Researcher: The target is a putative RNA-binding protein from Hamiltosporidium, possibly just one domain of it. The site spans a helix, the loop and strand that follow it, and neighbouring loops. The binder is a nanobody, and numbering is sequential along each chain.

Target: MIFRAHISNLHKSCTQETLLKEFKGYSNILEIKVPKNKYGYNKGYAFIDFSSSVEYLRFIKENNGTFINGKPIKIRKSKNSPLNENMVIYKK

Starting design: EVQLVESGGGQVETGGSLRLSCQASGSTSSIFNMAWFRQRPGKEREFVATINMGTGVITYGSSVKGRFTISRDNAKSTVYLQMNSLKPEDTAVYYCYALLFSGTSWGQGTQVTVSS

Backbone model:
Amino acid sequence: MIFRAHISNLHKSCTQETLLKEFKGYSNILEIKVPKNKYGYNKGYAFIDFSSSVEYLRFIKENNGTFINGKPIKIRKSKNSPLNENMVIYKK
Amino acid sequence: EVQLVESGGGQVETGGSLRLSCQASGSTSSIFNMAWFRQRPGKEREFVATINMGTGVITYGSSVKGRFTISRDNAKSTVYLQMNSLKPEDTAVYYCYALLFSGTSWGQGTQVTVSS
Repeated sequence: MIFRAHISNLHKSCTQETLLKEFKGYSNILEIKVPKNKYGYNKGYAFIDFSSSVEYLRFIKENNGTFINGKPIKIRKSKNSPLNENMVIYKK
Repeated sequence: EVQLVESGGGQVETGGSLRLSCQASGSTSSIFNMAWFRQRPGKEREFVATINMGTGVITYGSSVKGRFTISRDNAKSTVYLQMNSLKPEDTAVYYCYALLFSGTSWGQGTQVTVSS
């Protein structure tokens, strides 16, 4: 089962790489999604998917309110990871 | 970028075993974790197993725990899935997946068919 967290109040400069480096101590991260606007800046939120419920709950408890790039992030549980959706064949 | 190539799929009888391989090439030092997913006929994609490439921590999906084993060969950037005690419900396309620090990558998949 895949567990999804929603992170809000992100500084505009945060990227997947910024967040994964910040949270690399959580071994069970499967994906970080950072939706971007047409200028390449994030929209102020992100999703993080976990393969472990223990790591997921610990992540939420330990990191809610933590400052990243000068802003306190807000973390809450989310539903429906895209990793559980029907797959289209990816040929790139 | 990272390219992923699966191999080892095929047909096997119920109770049999198969070993899948996933070889990563390209910027493989940027891989945070590698994982296996599968898609059974008419079903949504399902998480099978993952291994963190830094710590070696492993997690299994509940439907395969105790029967499947994920492992790695760091020297060759290869991840394996040993599938034992196979059942007809394990019939699926199995996909290799990698989370990179800057993106994600999927393999094209390999078919596993378990006959009764």

How do they meet?

Modeller: All structures and outcomes here are computed, with no measurement behind them. The binder's CDR3 lies against the target helix from Gln16 to Lys21, with CDR1 alongside. CDR2 faces the target's Ser27, Asn28, Leu30 and Ser51, and the framework covers its Ile2, Leu83 and Met87. Each trial edits the working design, meaning the best so far.

Researcher: Is binding impaired by Thr50Asn, in CDR2?

Modeller: No, it is predicted to be enhanced. Thr50 only packs against the target's Leu30. Asn50 keeps that contact and adds a hydrogen bond to the target's Ser51, probably because its amide reaches farther than threonine's hydroxyl. The binder's Asn33 also settles against Leu30. This becomes the working design.

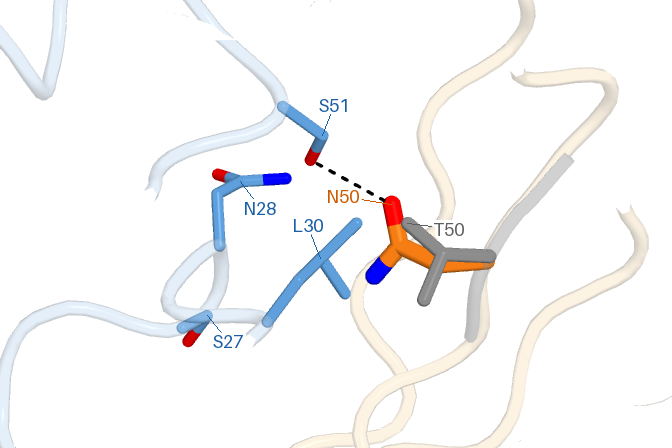
Thr50Asn near the target's Leu30 and Ser51, with the old side chain gray, the new one orange and target residues blue. Here and below, any dashes link polar atoms that lie close in one sampled model; only those that persist from model to model count as bonds in the text.

Researcher: Is Asn50Thr together with Tyr97Lys, in CDR3, a gain or a loss?

Modeller: A wash in the prediction, so the working design stays. Thr50 gives up the bond to the target's Ser51. Lys97 keeps tyrosine's hydrogen bond to the target's Leu30 backbone, and trades packing on Leu83 for a salt bridge with Glu31. The new charge pair may offset the losses, though the pose also shifts.

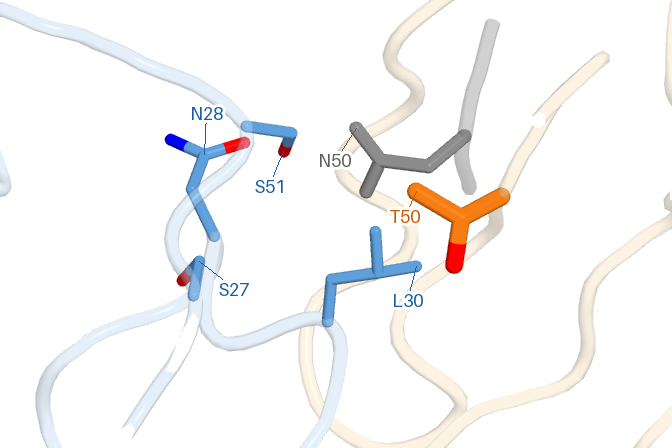
Asn50Thr beside the target's Ser27, Asn28, Leu30 and Ser51.

Researcher: Is complex formation favoured or disfavoured by Phe32Leu in CDR1 with Leu99Val in CDR3?

Modeller: Strongly disfavoured in the model, which finds no reliable binding arrangement. In the working design, Phe32 rests on the target's Leu20 and Lys24, while Leu99 touches its Leu20, Ile29, Leu30 and Glu31. Smaller side chains may underfill this largely hydrophobic patch, but I cannot separate the two edits.

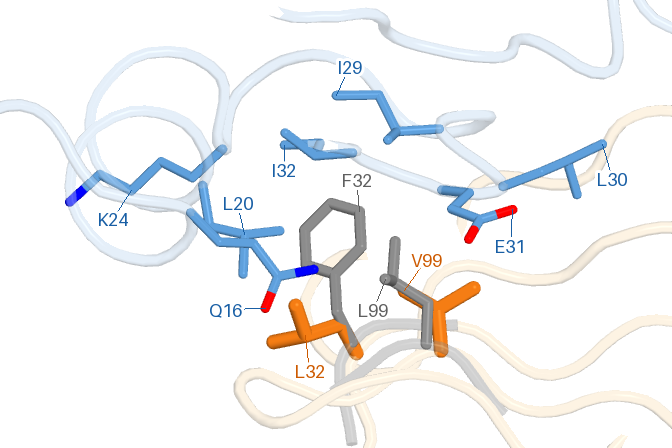
Phe32Leu and Leu99Val among the target's Leu20, Lys24, Ile29, Leu30 and Glu31.

Researcher: Claim: a variant with Asn50Tyr and Leu99Gln binds about as well as the working design. True or false?

Modeller: False; it is predicted to bind far worse, and its placement is uncertain. Tyrosine puts a bulky ring where Asn50 bonds to the target's Ser51, and glutamine puts a polar amide into Leu99's greasy surroundings. Either could be responsible.

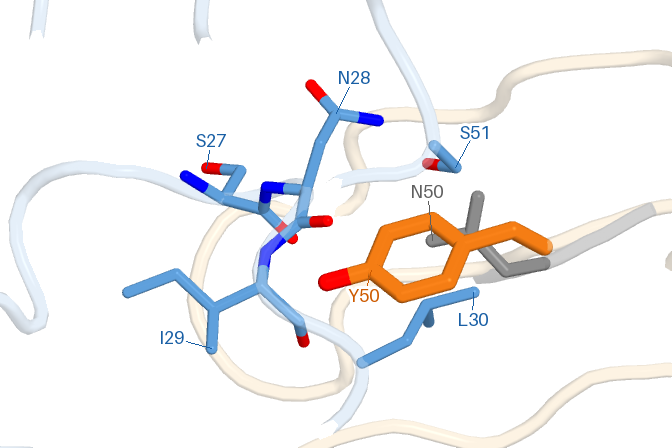
Asn50Tyr, overlaid on the working design's pose, near the target's Asn28, Leu30 and Ser51.

Researcher: Does Ser102Asn, in CDR3, impair binding?

Modeller: No, predicted binding is preserved, and the working design stays. Ser102 just grazes the target's Gln16, and Asn102 grazes Gln16 and Glu17. Neither small polar side chain takes hold. The framework's Gln39 and Arg45 pick up contacts with the target's Met87 and Leu83, to no evident benefit.

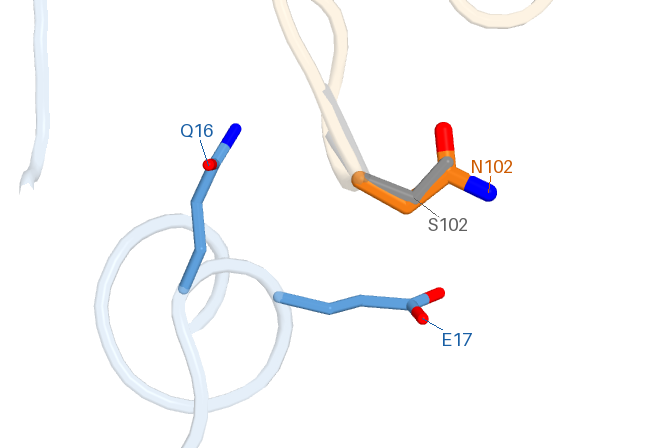
Ser102Asn next to the target's Gln16 and Glu17.

Researcher: What about Phe101Trp with Ser102Arg, both in CDR3: gain or loss?

Modeller: A predicted gain. Trp101 retains phenylalanine's packing on the target's Leu20 and Lys21 and extends to Lys24, while its backbone hydrogen bond moves from Glu17 to Gln16. Lysine's long carbon chain makes a good surface for a broad ring. Arg102 packs against the target's Glu17 and forms a salt bridge with it, which serine cannot. This trial does not divide the credit, and both edits join the working design.

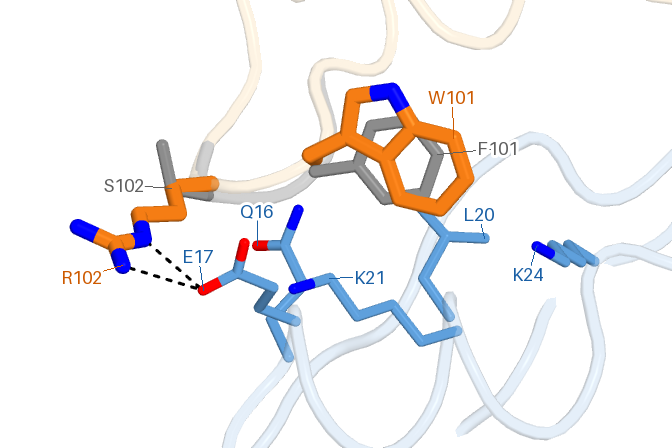
Phe101Trp and Ser102Arg along the target's Gln16, Glu17, Leu20, Lys21 and Lys24.

Researcher: Does Asn50Thr on its own favour or disfavour the complex?

Modeller: The prediction disfavours it. Thr50 still touches the target's Leu30, but the bond to Ser51 goes. The binder's Asn33 also leaves Leu30, and its Tyr97 leaves the target's Leu83. Asparagine seems to supply a bond and help seat its neighbours, so it stays.

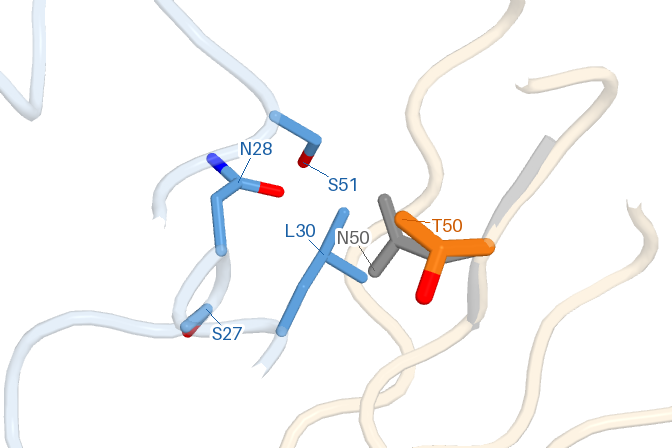
Asn50Thr with the target's Ser27, Asn28, Leu30 and Ser51.

Researcher: True or false: Gly103His, in CDR3, leaves binding about equal?

Modeller: False; computed binding is much worse, with no dependable pose. Gly103 hydrogen-bonds to the target's Gln16 through its backbone. Glycine allows close approach and unusual backbone angles, and a histidine ring may interfere with either.

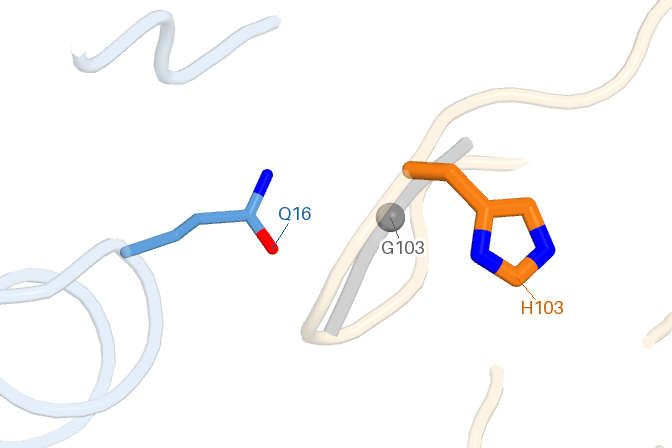
Gly103His beside the target's Gln16.

Researcher: Is binding impaired by Ala35His in CDR1 with Arg102Met?

Modeller: Yes, severely, the model predicts. Ala35 scarcely reaches the target's Leu30, whereas His35 packs on it and bonds to the Ile29 backbone. However, the binder's Asn33 and Asn50 both lose Leu30, and Asn50 loses its bond to Ser51, suggesting that histidine crowds them out. Met102 still lies against the target's Glu17 but has no charge for a salt bridge. Both edits may contribute.

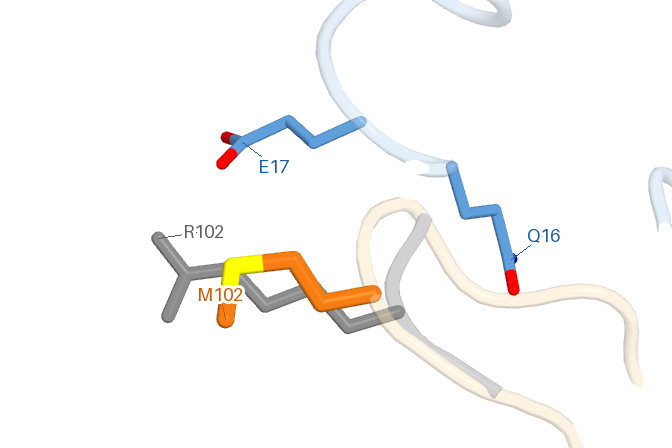
Arg102Met near the target's Gln16 and Glu17.

Researcher: Would you call Thr59Lys, in CDR2, a gain or a loss?

Modeller: A large predicted loss. Thr59 packs against the target's Ser51, and with lysine the complex cannot be placed with confidence. Its length or positive charge may be unsuitable here, but there are no trustworthy new contacts to tell which.

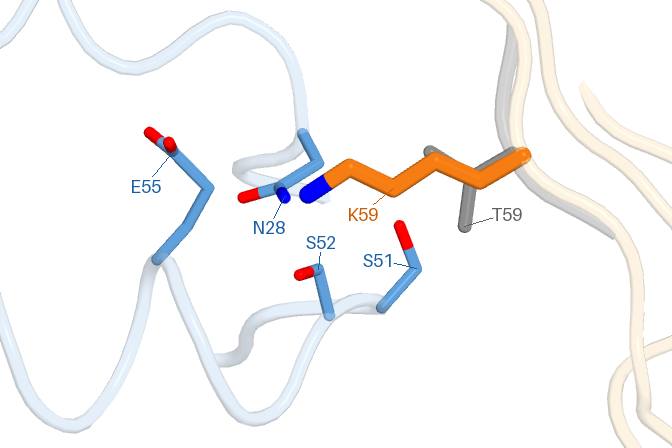
Thr59Lys, overlaid on the working design's pose, near the target's Asn28, Ser51, Ser52 and Glu55.

Researcher: Is complex formation favoured or disfavoured by Phe32Ile with Arg102Val?

Modeller: Heavily disfavoured in the prediction, with no convincing arrangement. Isoleucine lacks the flat ring that Phe32 lays on the target's Leu20 and Lys24. Valine is short and neutral, so it cannot replace Arg102's salt bridge to the target's Glu17. Their separate costs are unknown.

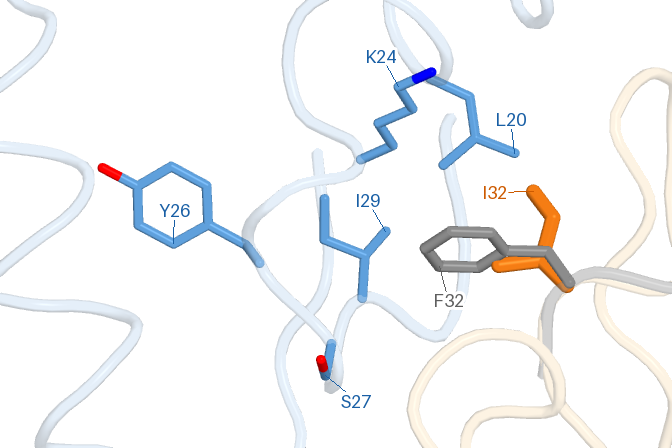
Phe32Ile, overlaid on the working design's pose, near the target's Leu20, Lys24 and Ile29.

Researcher: Claim: the Tyr97Leu variant and the working design bind about equally. True or false?

Modeller: False; the variant is expected to bind far worse, and has no well-defined pose. Tyr97 bonds to the target's Leu30 backbone and packs on Leu30 and Leu83. Leucine is shorter and has no polar tip, so it probably cannot do the same job.

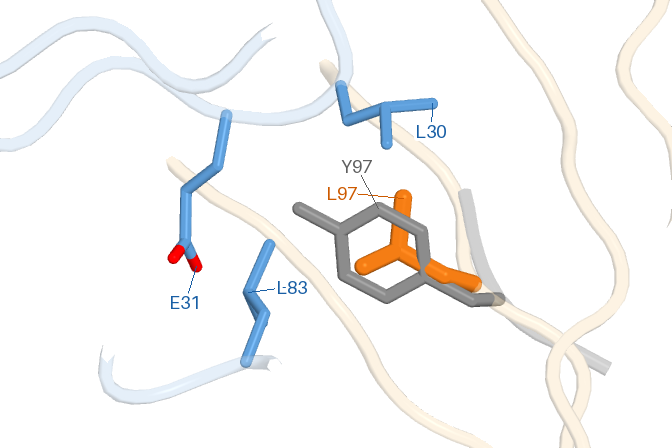
Tyr97Leu near the target's Leu30, Glu31 and Leu83.

Researcher: Do Phe32Tyr and Asn50Thr together impair binding?

Modeller: Yes, predicted binding falls sharply. Tyr32 keeps the target's Leu20 and gains a bond to the Tyr26 backbone, but loses Lys24. The binder's Leu99 comes off Leu20 and its Trp101 off Lys24, while Thr50 again lacks the Ser51 bond. Asn50Thr alone costs less, so I infer that the added hydroxyl disturbs the packing around the target helix.

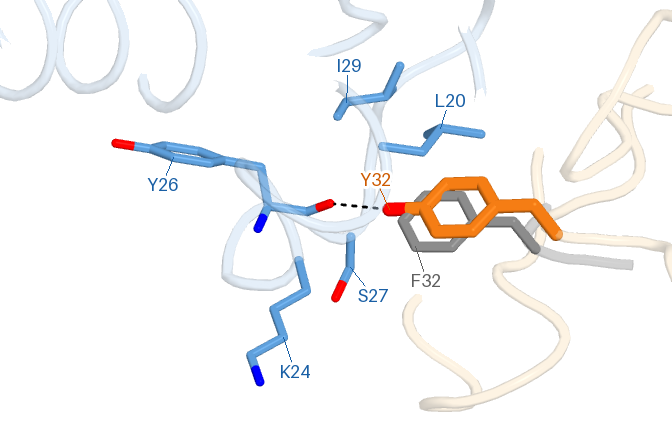
Phe32Tyr among the target's Leu20, Lys24, Tyr26, Ser27 and Ile29.

Researcher: Is Arg102Tyr a gain or a loss?

Modeller: A loss, as modelled. Arginine's packing and salt bridge with the target's Glu17 give way to a ring that only brushes Gln16 and Glu17. The binder's Trp101 also switches its backbone bond from Gln16 to Glu17. This single edit suggests that Arg102 helps through charge and reach, which bulk alone does not replace.

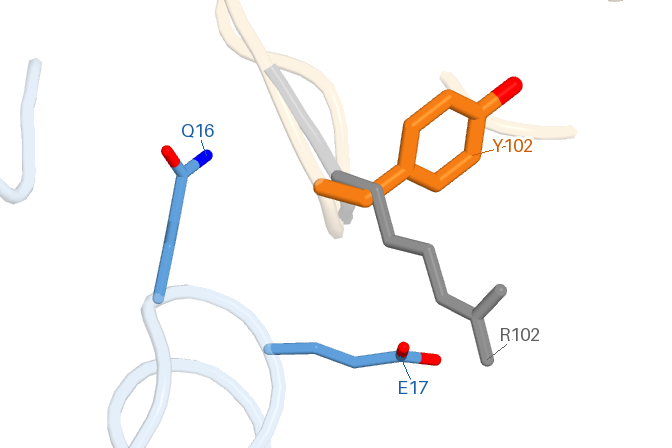
Arg102Tyr beside the target's Gln16 and Glu17.

Researcher: Does Trp101Tyr favour or disfavour complex formation?

Modeller: It is predicted to disfavour it. Tyr101 behaves like the original phenylalanine, packing on the target's Leu20 and Lys21, missing Lys24, and bonding backbone to backbone with Glu17 in place of the Gln16 bond. Tryptophan's larger double ring therefore appears to make its own contribution.

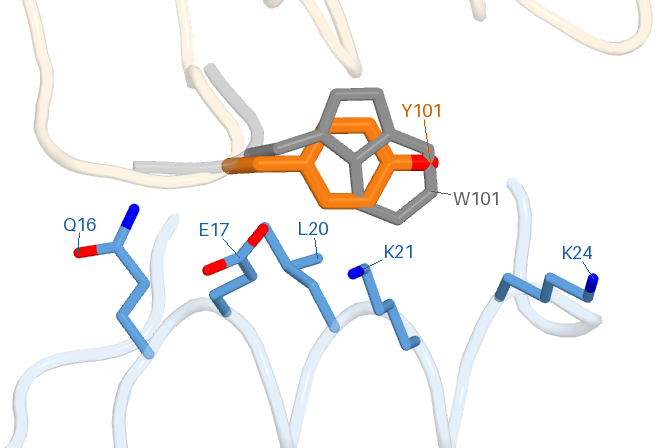
Trp101Tyr along the target's Gln16, Glu17, Leu20, Lys21 and Lys24.

Researcher: True or false: the Gly103Leu variant binds about as well as the working design?

Modeller: False; predicted binding is far weaker, and the docking is again unresolved. Leucine fares like histidine despite their different chemistry. That points to a need for room or backbone flexibility where Gly103 bonds to the target's Gln16.

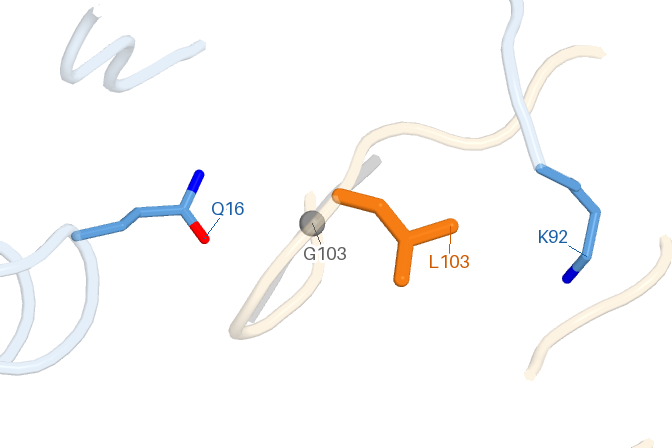
Gly103Leu with the target's Gln16 and Lys92.

Researcher: Is binding impaired by Tyr97Phe?

Modeller: Yes, greatly, in the prediction. Removing just the hydroxyl removes the bond to the target's Leu30 backbone, and the ring hardly touches Leu30 any more. The binder's Asn33 also loses Leu30, and its Trp106 loses the target's Leu83. Leucine cannot make that bond either, whereas lysine keeps it in the paired edit that comes out level. A hydrogen-bond donor with enough reach seems to matter more than a ring.

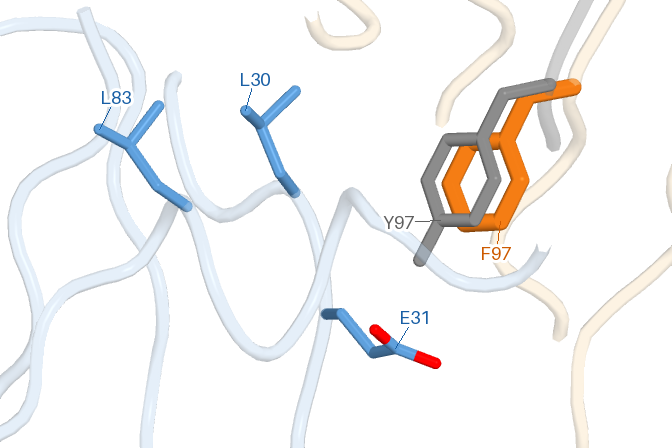
Tyr97Phe near the target's Leu30, Glu31 and Leu83.

Researcher: Do you see Thr59Glu as a gain or a loss?

Modeller: A computed gain, and it enters the working design. Glu59 packs on the target's Ser51 just as threonine does, and the binder's Asn50 gains a hydrogen bond to the target's Asn28, so the benefit may be indirect. Both glutamate and lysine are long, so their opposite outcomes hint at a charge preference. Glu59 forms no salt bridge, though, and the contacts leave that preference unexplained.

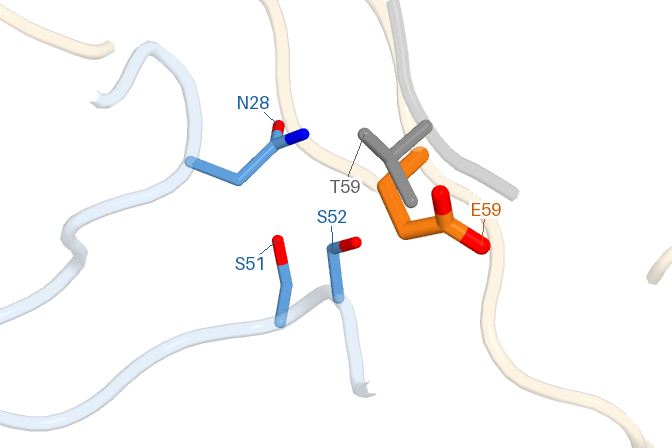
Thr59Glu beside the target's Asn28, Ser51 and Ser52.

Researcher: Is complex formation favoured or disfavoured by Asn52Trp, in CDR2?

Modeller: Strongly disfavoured, as modelled. Asn52 packs on the target's Ser27 and bonds to its backbone. Trp52 packs on Tyr26 and Ser27 but loses that bond, and the binder's Asn33 and Thr55 lose their bonds to Ser27 too. The large ring apparently breaks up a polar network that extra packing cannot replace.

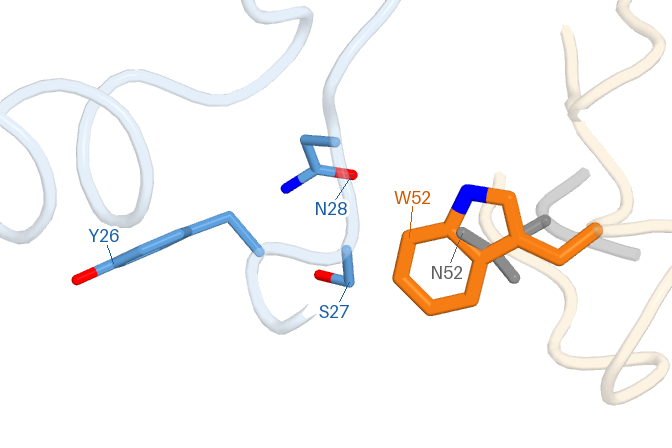
Asn52Trp against the target's Tyr26, Ser27 and Asn28.

Researcher: Which design is best overall?

Modeller: The one carrying Thr50Asn, Thr59Glu, Phe101Trp and Ser102Arg. It is predicted to bind far better than the starting design, with a confidently modelled interface.

Final design: EVQLVESGGGQVETGGSLRLSCQASGSTSSIFNMAWFRQRPGKEREFVANINMGTGVIEYGSSVKGRFTISRDNAKSTVYLQMNSLKPEDTAVYYCYALLWRGTSWGQGTQVTVSS

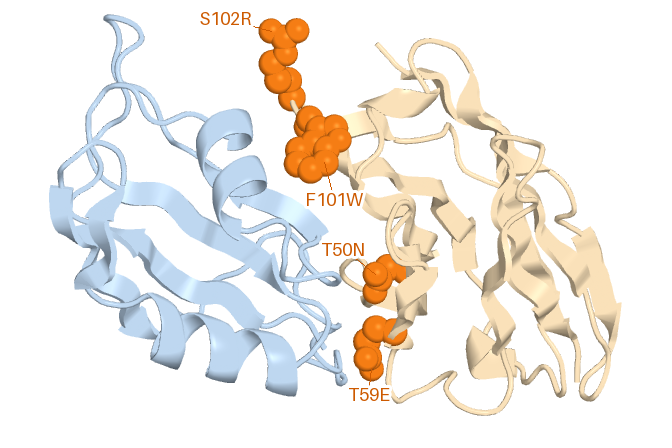
The whole final complex, with the target pale blue, the binder pale orange and side chains that differ from the start as orange spheres.

Researcher: What does this target want from a binder?

Modeller: Along the target helix, the predictions favour a broad ring at binder position 101 covering Leu20, Lys21 and Lys24, a long positive side chain at 102 pairing with Glu17, and glycine at 103 beside Gln16. They also favour keeping the binder's hydrophobic Phe32 and Leu99 around the target's Leu20, though those positions change only in paired edits.

On the target's loop and strand, they favour well-placed hydrogen bonds: the binder's Tyr97 to the Leu30 backbone, its Asn50 to Asn28 and Ser51, and its Asn33, Asn52 and Thr55 around Ser27. Glutamate is preferred at binder position 59.

They argue against bulk at binder positions 52 and 103, and possibly at 35 and 50, against lysine at 59, and against losing the donor at 97. A new contact tends to be a poor trade here when it displaces those its neighbours already make.